Designing a nanobody against the amidase AmpD

The target is 1,6-anhydro-N-acetylmuramyl-L-alanine amidase AmpD.

Target sequence: MTINQHWLTHATRVISPNYDERPDPLDISLIVIHCISLPQSQFGTPYIDQLFCNTLNPDDDPYFKKIYQLTVSAHLLIKRDGNCIQYVPFDKRAWHAGKSTYQGRERCNDFSVGIELEGTETIAYTDAQYDQLKKVIDSLLTHYPKLSKQHITGHSDIAPDRKTDPGSSFDWHRIK

Starting nanobody, numbered sequentially along the chain: EVQLVESGGGLVQAGGSLRLSCVASGIDTFFEQVAWYRQPPGNERDWVATISTTYPRYADSVKGRFTVSRDNAKNTLYLQMNSLEPEDTATYYCWDFDDDIWGQGTLVTVSS

Computed backbone of the complex, before any changes:
Amino acid sequence: MTINQHWLTHATRVISPNYDERPDPLDISLIVIHCISLPQSQFGTPYIDQLFCNTLNPDDDPYFKKIYQLTVSAHLLIKRDGNCIQYVPFDKRAWHAGKSTYQGRERCNDFSVGIELEGTETIAYTDAQYDQLKKVIDSLLTHYPKLSKQHITGHSDIAPDRKTDPGSSFDWHRIK
Amino acid sequence: EVQLVESGGGLVQAGGSLRLSCVASGIDTFFEQVAWYRQPPGNERDWVATISTTYPRYADSVKGRFTVSRDNAKNTLYLQMNSLEPEDTATYYCWDFDDDIWGQGTLVTVSS
């Protein structure tokens, strides 16, 4: 698995409009792990792509009326079967972290890669997801010199008052 | 400290226009994502429009009537409201997504 012009060669490319320039495109120094399922606890749906591409229809589920207005994205989604979708090239700023702080540094979108795992905070993530996530992390660490295994964290860690993902079901030992 | 202050609300007849402003202080430049929300009397806060660094988005109820824009030199977000209807009556709030900060609001009343 390699990175070409800031895109993973094995990921399906679904281009999100929800990105802009990093203040320093050479400062890619944090990986943030998230989880997502739309509708909640349902997998294999097209709705995550629709959310990140601003095409989510608020009439398709009652919960979507609460979120369809959000202008958000992540760099990657790893689905339950381990298939990887990339929405934003890694040198661009995706809009995934919101109000956040990492080791005293605010605005984590500026310097992080956001990776979504299709799942919930209470259901175990799959072996296929962990296997793919390890490969993705290894590729990122090889390509971006400021990334390291010491700087991989959860959304809950950078926004503890607001977010709880990836939750207690995420086994951090699987990515070491 | 980042602060947002809305202004430009008031009483207007149906079919009229208003321009709202949201001035940010405590930063060198305006935020990457800012939005307008509105809260009709006795109701929940509803999304109106968002402007990112690249493009605007609008709620269906205001599309074609409202225009959001920004002036980074003045750290100001604008909402041009045309063809106003009584159902547009609300307190209008500016919201910075990245810092999760709201303004105090400005009241718009549209009379029939």

All structures and outcomes here are computed by a model, so they are plausible predictions that no experiment has checked.

1. The starting nanobody is the first template, and round one swaps arginine 57 to lysine in CDR2 and aspartate 98 to asparagine in CDR3. The design ranks far worse. Arg57 in the template hydrogen-bonds to the target's Thr71 and to the backbone of its Tyr68 and Gln69, while binder Asp98 only grazes the surface. The variant cannot be placed reliably. Lysine keeps the charge but lacks arginine's broad fan of hydrogen-bond donors, which may matter, though either swap could be responsible.

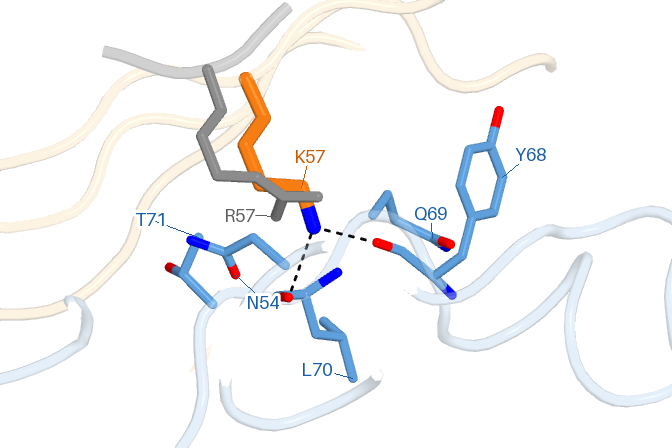
Arginine 57 to lysine near target Asn54 and Tyr68 to Thr71, with the old side chain gray, the new one orange and target residues blue. Each close-up shows one of several predicted models, with close polar atoms joined by dashes; only those that persist from model to model count as bonds in the text.

2. Two CDR3 swaps, aspartate 99 to asparagine and aspartate 100 to leucine, give a poorer predicted binder. The nanobody's Asp99 has a salt bridge with target Arg107, and its Asp100 rests against target Lys99. Asn99 merely brushes that lysine, and Leu100 finds no lasting partner. Binder Glu32 picks up Arg107, but removing negative charge beside basic target residues probably costs more than this repays.

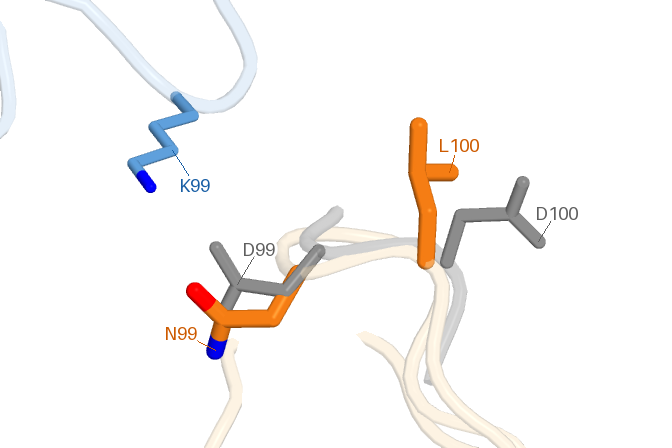
Aspartate 99 to asparagine and aspartate 100 to leucine near target Lys99, with the old binder overlaid on the new pose.

3. With tyrosine 55 to serine, in CDR2, the nanobody is predicted to bind much more weakly. The tyrosine lies against the target's Pro17 and hydrogen-bonds to its Asn18 and Asn54. With serine, no dependable binding pose emerges. It keeps a hydroxyl but is probably too short to cover the proline.

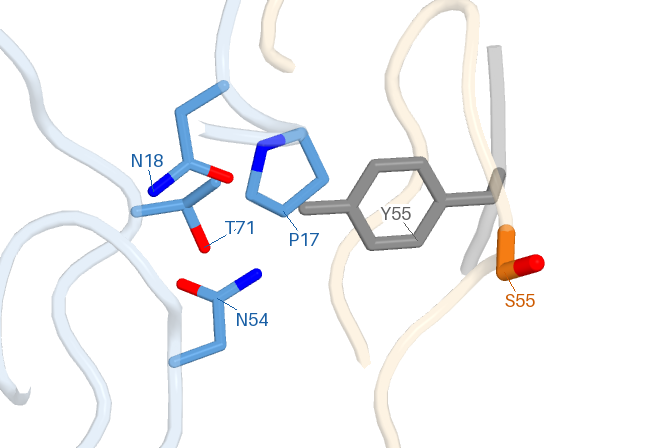
Tyrosine 55 to serine beside target Pro17, Asn18, Asn54 and Thr71.

4. Swapping tyrosine 55 to tryptophan yields a design that ranks worse. The larger ring touches target Pro17 and Asn18 but makes none of the tyrosine's hydrogen bonds, and nearby binder Arg57 loses its bond to target Thr71. The extra bulk may disturb the neighbouring arginine.

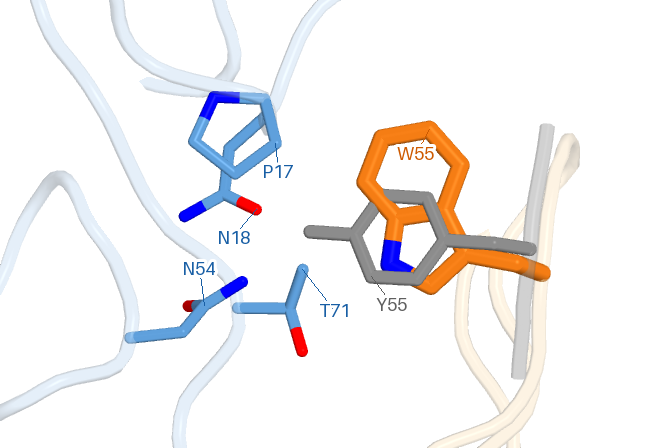
Tyrosine 55 to tryptophan beside target Pro17, Asn18, Asn54 and Thr71.

5. Threonine 53 to serine, also in CDR2, makes a better predicted binder. Both residues hydrogen-bond to target Asp20, but serine also reaches target Trp95. The pose shifts, bringing the nanobody's framework Tyr37 and CDR2 Thr50 into hydrogen bonds with target Gln69, and its Ser52 against target Thr71. Dropping a methyl group seems to let the loop settle more closely. This design becomes the template.

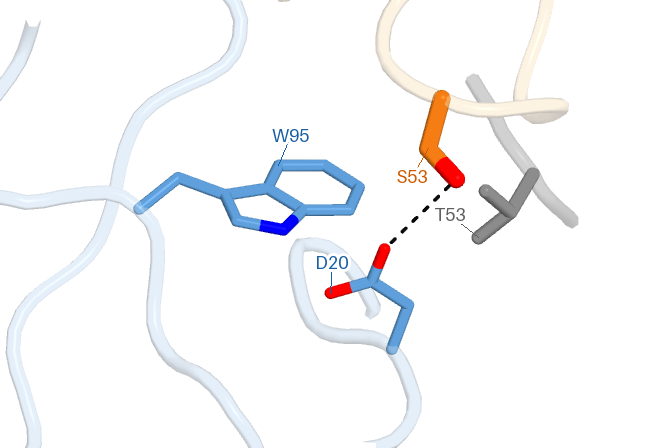
Threonine 53 to serine with target Asp20 and Trp95.

6. This round combines threonine 50 to serine with aspartate 98 to serine, and the result ranks worse. In the shifted template, binder Thr50 bonds to the backbone of target Gln69, while binder Asp98 lies against target Gly98 and Lys99 and bonds to the lysine's backbone. Each serine keeps only a glancing contact. Both sites weaken, so the cost cannot be assigned to one.

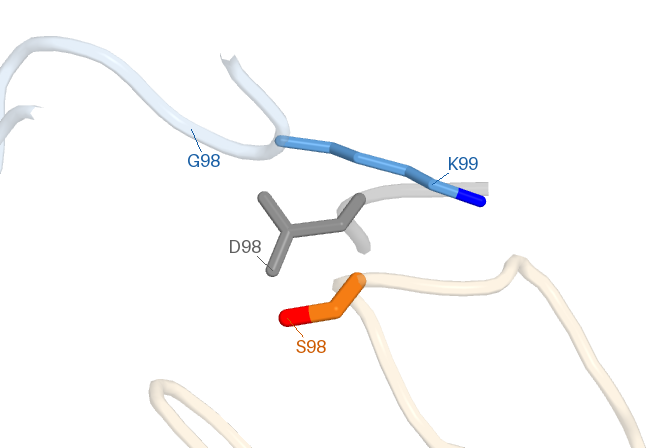
Aspartate 98 to serine near target Gly98 and Lys99.

7. After aspartate 98 to leucine, predicted binding is far weaker. Leucine still meets the target's Gly98 and Lys99, but the hydrogen bond to the lysine's backbone disappears, as does the one from binder Thr50 to target Gln69. Filling the space with a nonpolar group appears insufficient in these polar, positively charged surroundings.

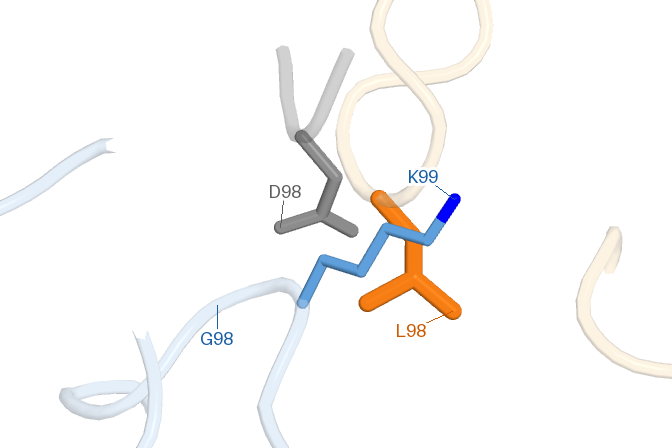
Aspartate 98 to leucine near target Gly98 and Lys99.

8. Aspartate 98 to threonine produces a much poorer predicted binder. Threonine bonds to target Lys99 backbone to backbone, but loses aspartate's close fit. The contacts that binder Tyr37, Thr50 and Ser52 gained in round five also vanish. Polarity alone does not seem enough, which points toward a role for the negative charge.

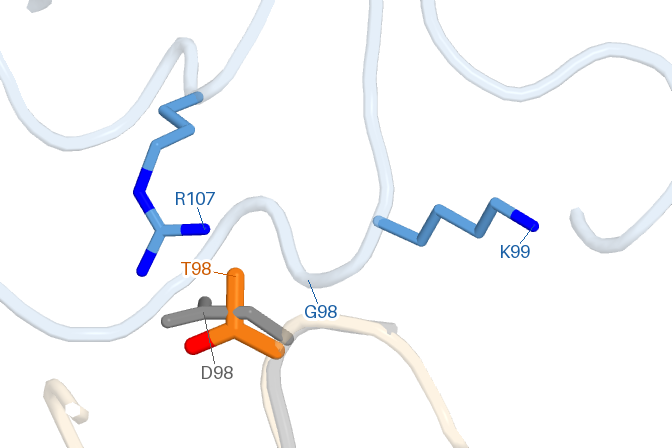
Aspartate 98 to threonine near target Gly98, Lys99 and Arg107, with the old binder overlaid on the new pose.

9. With tyrosine 55 to leucine, the nanobody is predicted to bind more tightly. In the current pose the tyrosine no longer makes its original hydrogen bonds and simply leans on target Pro17, Thr71 and Trp95. Leucine keeps the proline and tryptophan contacts, although binder Thr50 loses its bond to target Gln69. The contacts alone do not explain the gain, but a medium-sized nonpolar group may fit these rings best. Leu55 joins Ser53 in the template.

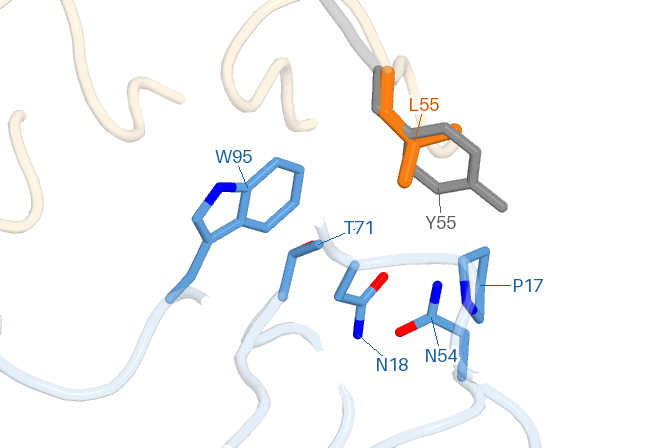
Tyrosine 55 to leucine among target Pro17, Asn18, Asn54, Thr71 and Trp95.

10. Phenylalanine 31 to glutamate, in CDR1, is paired with aspartate 98 to asparagine, and the design ranks worse. Binder Phe31 has no stable partner, and Glu31 only skims target Arg93. Asn98 preserves aspartate's contacts with target Lys99. Elsewhere, binder Glu32 loses its salt bridge to Arg93, and binder Trp95 leaves target Leu70. Either the charge added at 31 or the charge removed at 98 could be at fault.

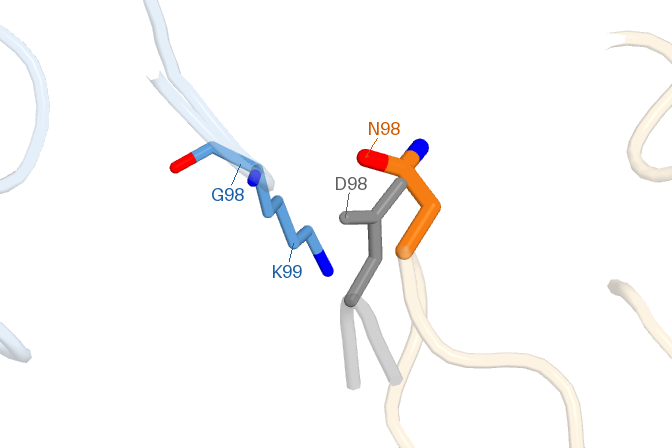
Aspartate 98 to asparagine near target Gly98 and Lys99.

11. Phenylalanine 31 to leucine, together with serine 52 to asparagine, ranks better. Neither residue at 31 holds a steady contact. Asn52 keeps serine's contacts with target Thr71 and Trp95, and adds a hydrogen bond to the Thr71 backbone, while binder Thr50 regains its bond to target Gln69. The longer reach of the amide is a plausible explanation, but neither swap is tested alone. Both enter the template.

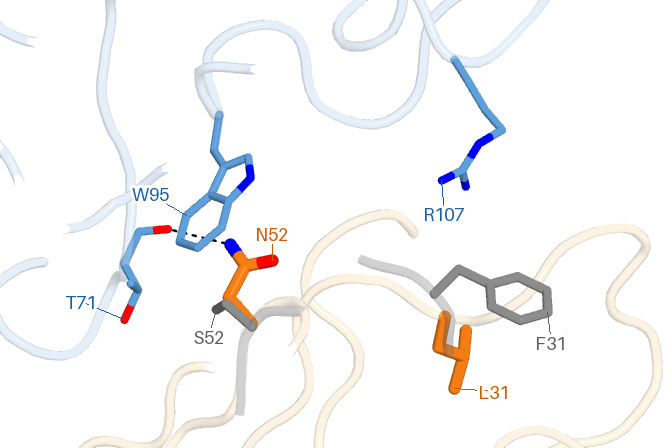
Serine 52 to asparagine and phenylalanine 31 to leucine, with target Thr71, Trp95 and Arg107.

12. Changing arginine 57 to phenylalanine weakens predicted binding. The arginine now hydrogen-bonds to target Thr71 and along the backbone of Tyr68, Gln69 and Leu70. Phenylalanine sits against the target's Thr71 and Trp95 but cannot donate such bonds. Binder Gln33 and Asn52 gain bonds to Thr71, apparently too little to replace the network. This loop seems to favor arginine's spread of donors, consistent with round one.

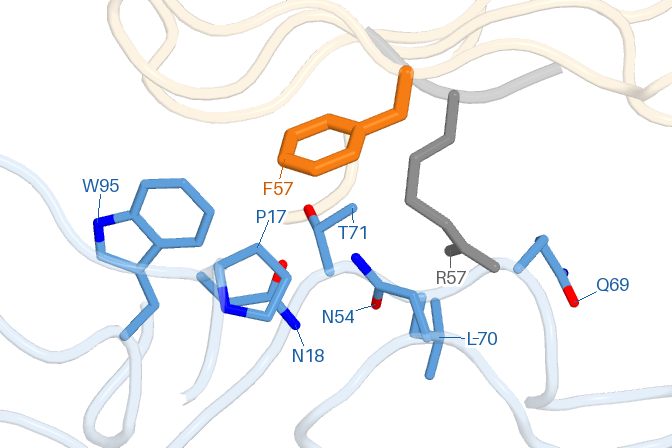
Arginine 57 to phenylalanine among target Pro17, Asn18, Asn54, Gln69, Leu70, Thr71 and Trp95.

13. Glutamate 32 to asparagine, in CDR1, comes with serine 53 to threonine, and the pair ranks far worse. Binder Glu32 forms salt bridges with target Arg93 and Arg107, despite the like charge of target Asp110 nearby. Neutral Asn32 manages only a hydrogen bond to Arg93. Thr53 loses serine's hold on target Asp20 and Trp95, and binder Asp99 loses its salt bridge to target Lys99. Round five suggests that threonine contributes to the drop, and the lost charge probably does too.

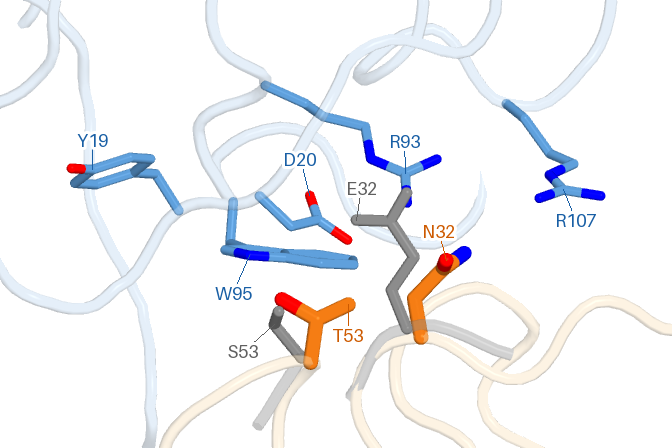
Glutamate 32 to asparagine and serine 53 to threonine near target Tyr19, Asp20, Arg93, Trp95 and Arg107, with the old binder overlaid on the new pose.

14. Leucine 55 to isoleucine gives a poorer predicted binder. Leucine spans target Pro17, Asn18 and Trp95, whereas isoleucine touches only the tryptophan. Binder Ser53 fits less snugly, and binder Arg57 loses its bond to target Thr71, although a salt bridge appears between binder Asp98 and target Arg162. Since the two side chains are isomers, shape is the likely cause: isoleucine branches closer to the backbone.

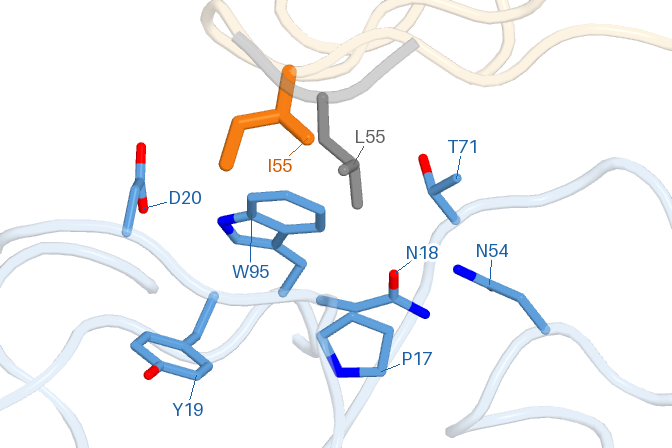
Leucine 55 to isoleucine among target Pro17 to Asp20, Asn54, Thr71 and Trp95.

15. Aspartate 98 to glutamate leaves predicted binding about the same. Glutamate gives up the hydrogen bond to the backbone of target Lys99 but lies against both that residue and target Gly98. Of the replacements tried here, it alone keeps the negative charge and alone avoids a drop, suggesting that charge matters more than this bond. The template keeps aspartate.

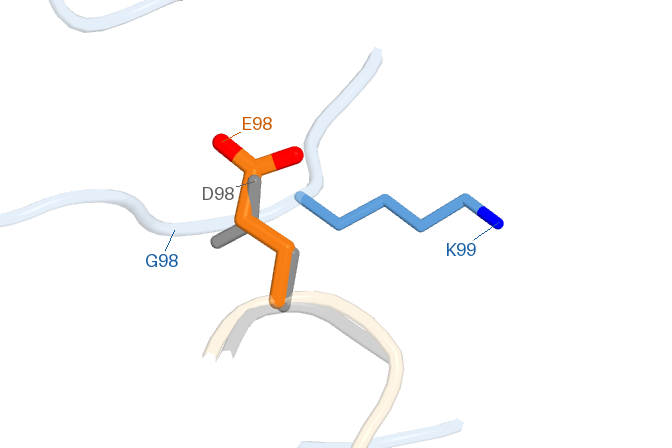
Aspartate 98 to glutamate near target Gly98 and Lys99.

16. With threonine 50 to histidine and asparagine 52 to isoleucine, the design ranks far worse. His50 retains the bond to the backbone of target Gln69 and adds contact with target Leu70 and Thr71. Ile52 stays against the target's Thr71 and Trp95 but loses asparagine's backbone bond. Binder Gln33 loses its close fit to Thr71, and binder Trp95 slips off Leu70. Crowding and the missing bond are both possible causes.

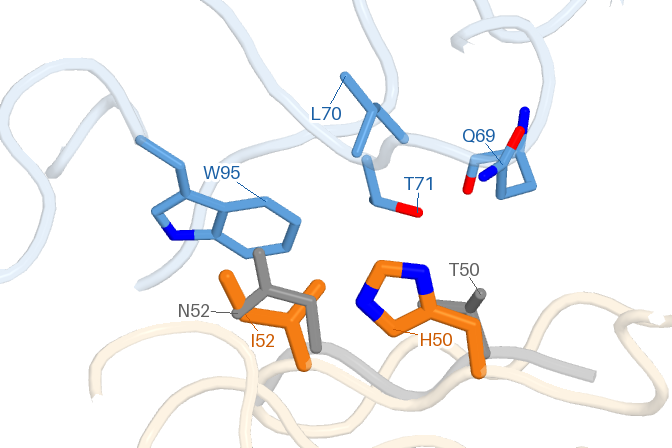
Threonine 50 to histidine and asparagine 52 to isoleucine near target Gln69, Leu70, Thr71 and Trp95.

The best design is the template from round eleven, carrying phenylalanine 31 to leucine, serine 52 to asparagine, threonine 53 to serine and tyrosine 55 to leucine. It ranks far better than the start, and its interface is predicted with confidence.

Final sequence: EVQLVESGGGLVQAGGSLRLSCVASGIDTFLEQVAWYRQPPGNERDWVATINSTLPRYADSVKGRFTVSRDNAKNTLYLQMNSLEPEDTATYYCWDFDDDIWGQGTLVTVSS

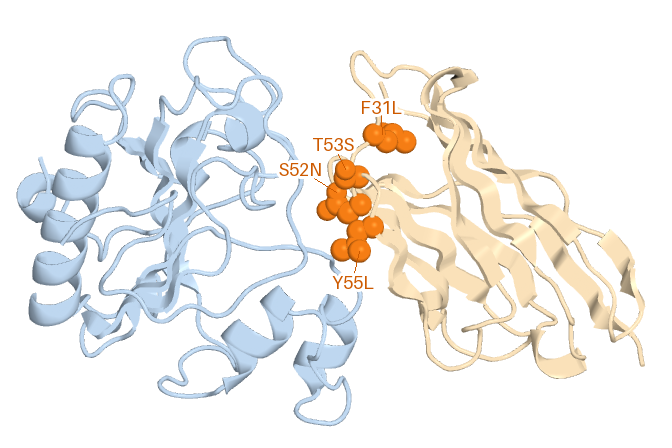
The final complex, with the target pale blue, the binder pale orange and side chains that differ from the start as orange spheres.

The predictions favor a binder that lines the target loop from Tyr68 to Thr71 with hydrogen bonds, many to its backbone. The nanobody's Arg57 is central, supported by Gln33, Tyr37, Thr50 and Asn52. Its Trp47, Trp95 and Phe97 lie against the same loop, though no swap tests them.

Near target Pro17, Asp20 and Trp95, they favor precise fit: a small hydroxyl side chain, serine, at binder position 53 and leucine at 55. Toward target Arg93, Lys99 and Arg107, they favor acidic residues, most clearly aspartate or glutamate at binder position 98, with Glu32 and Asp99 supported only by paired swaps.

The changes to avoid, on these predictions, are neutralizing those acids, replacing Arg57, adding bulk at 50 and 52 together, branching next to the backbone at 53 or 55, and making 55 very small or very large.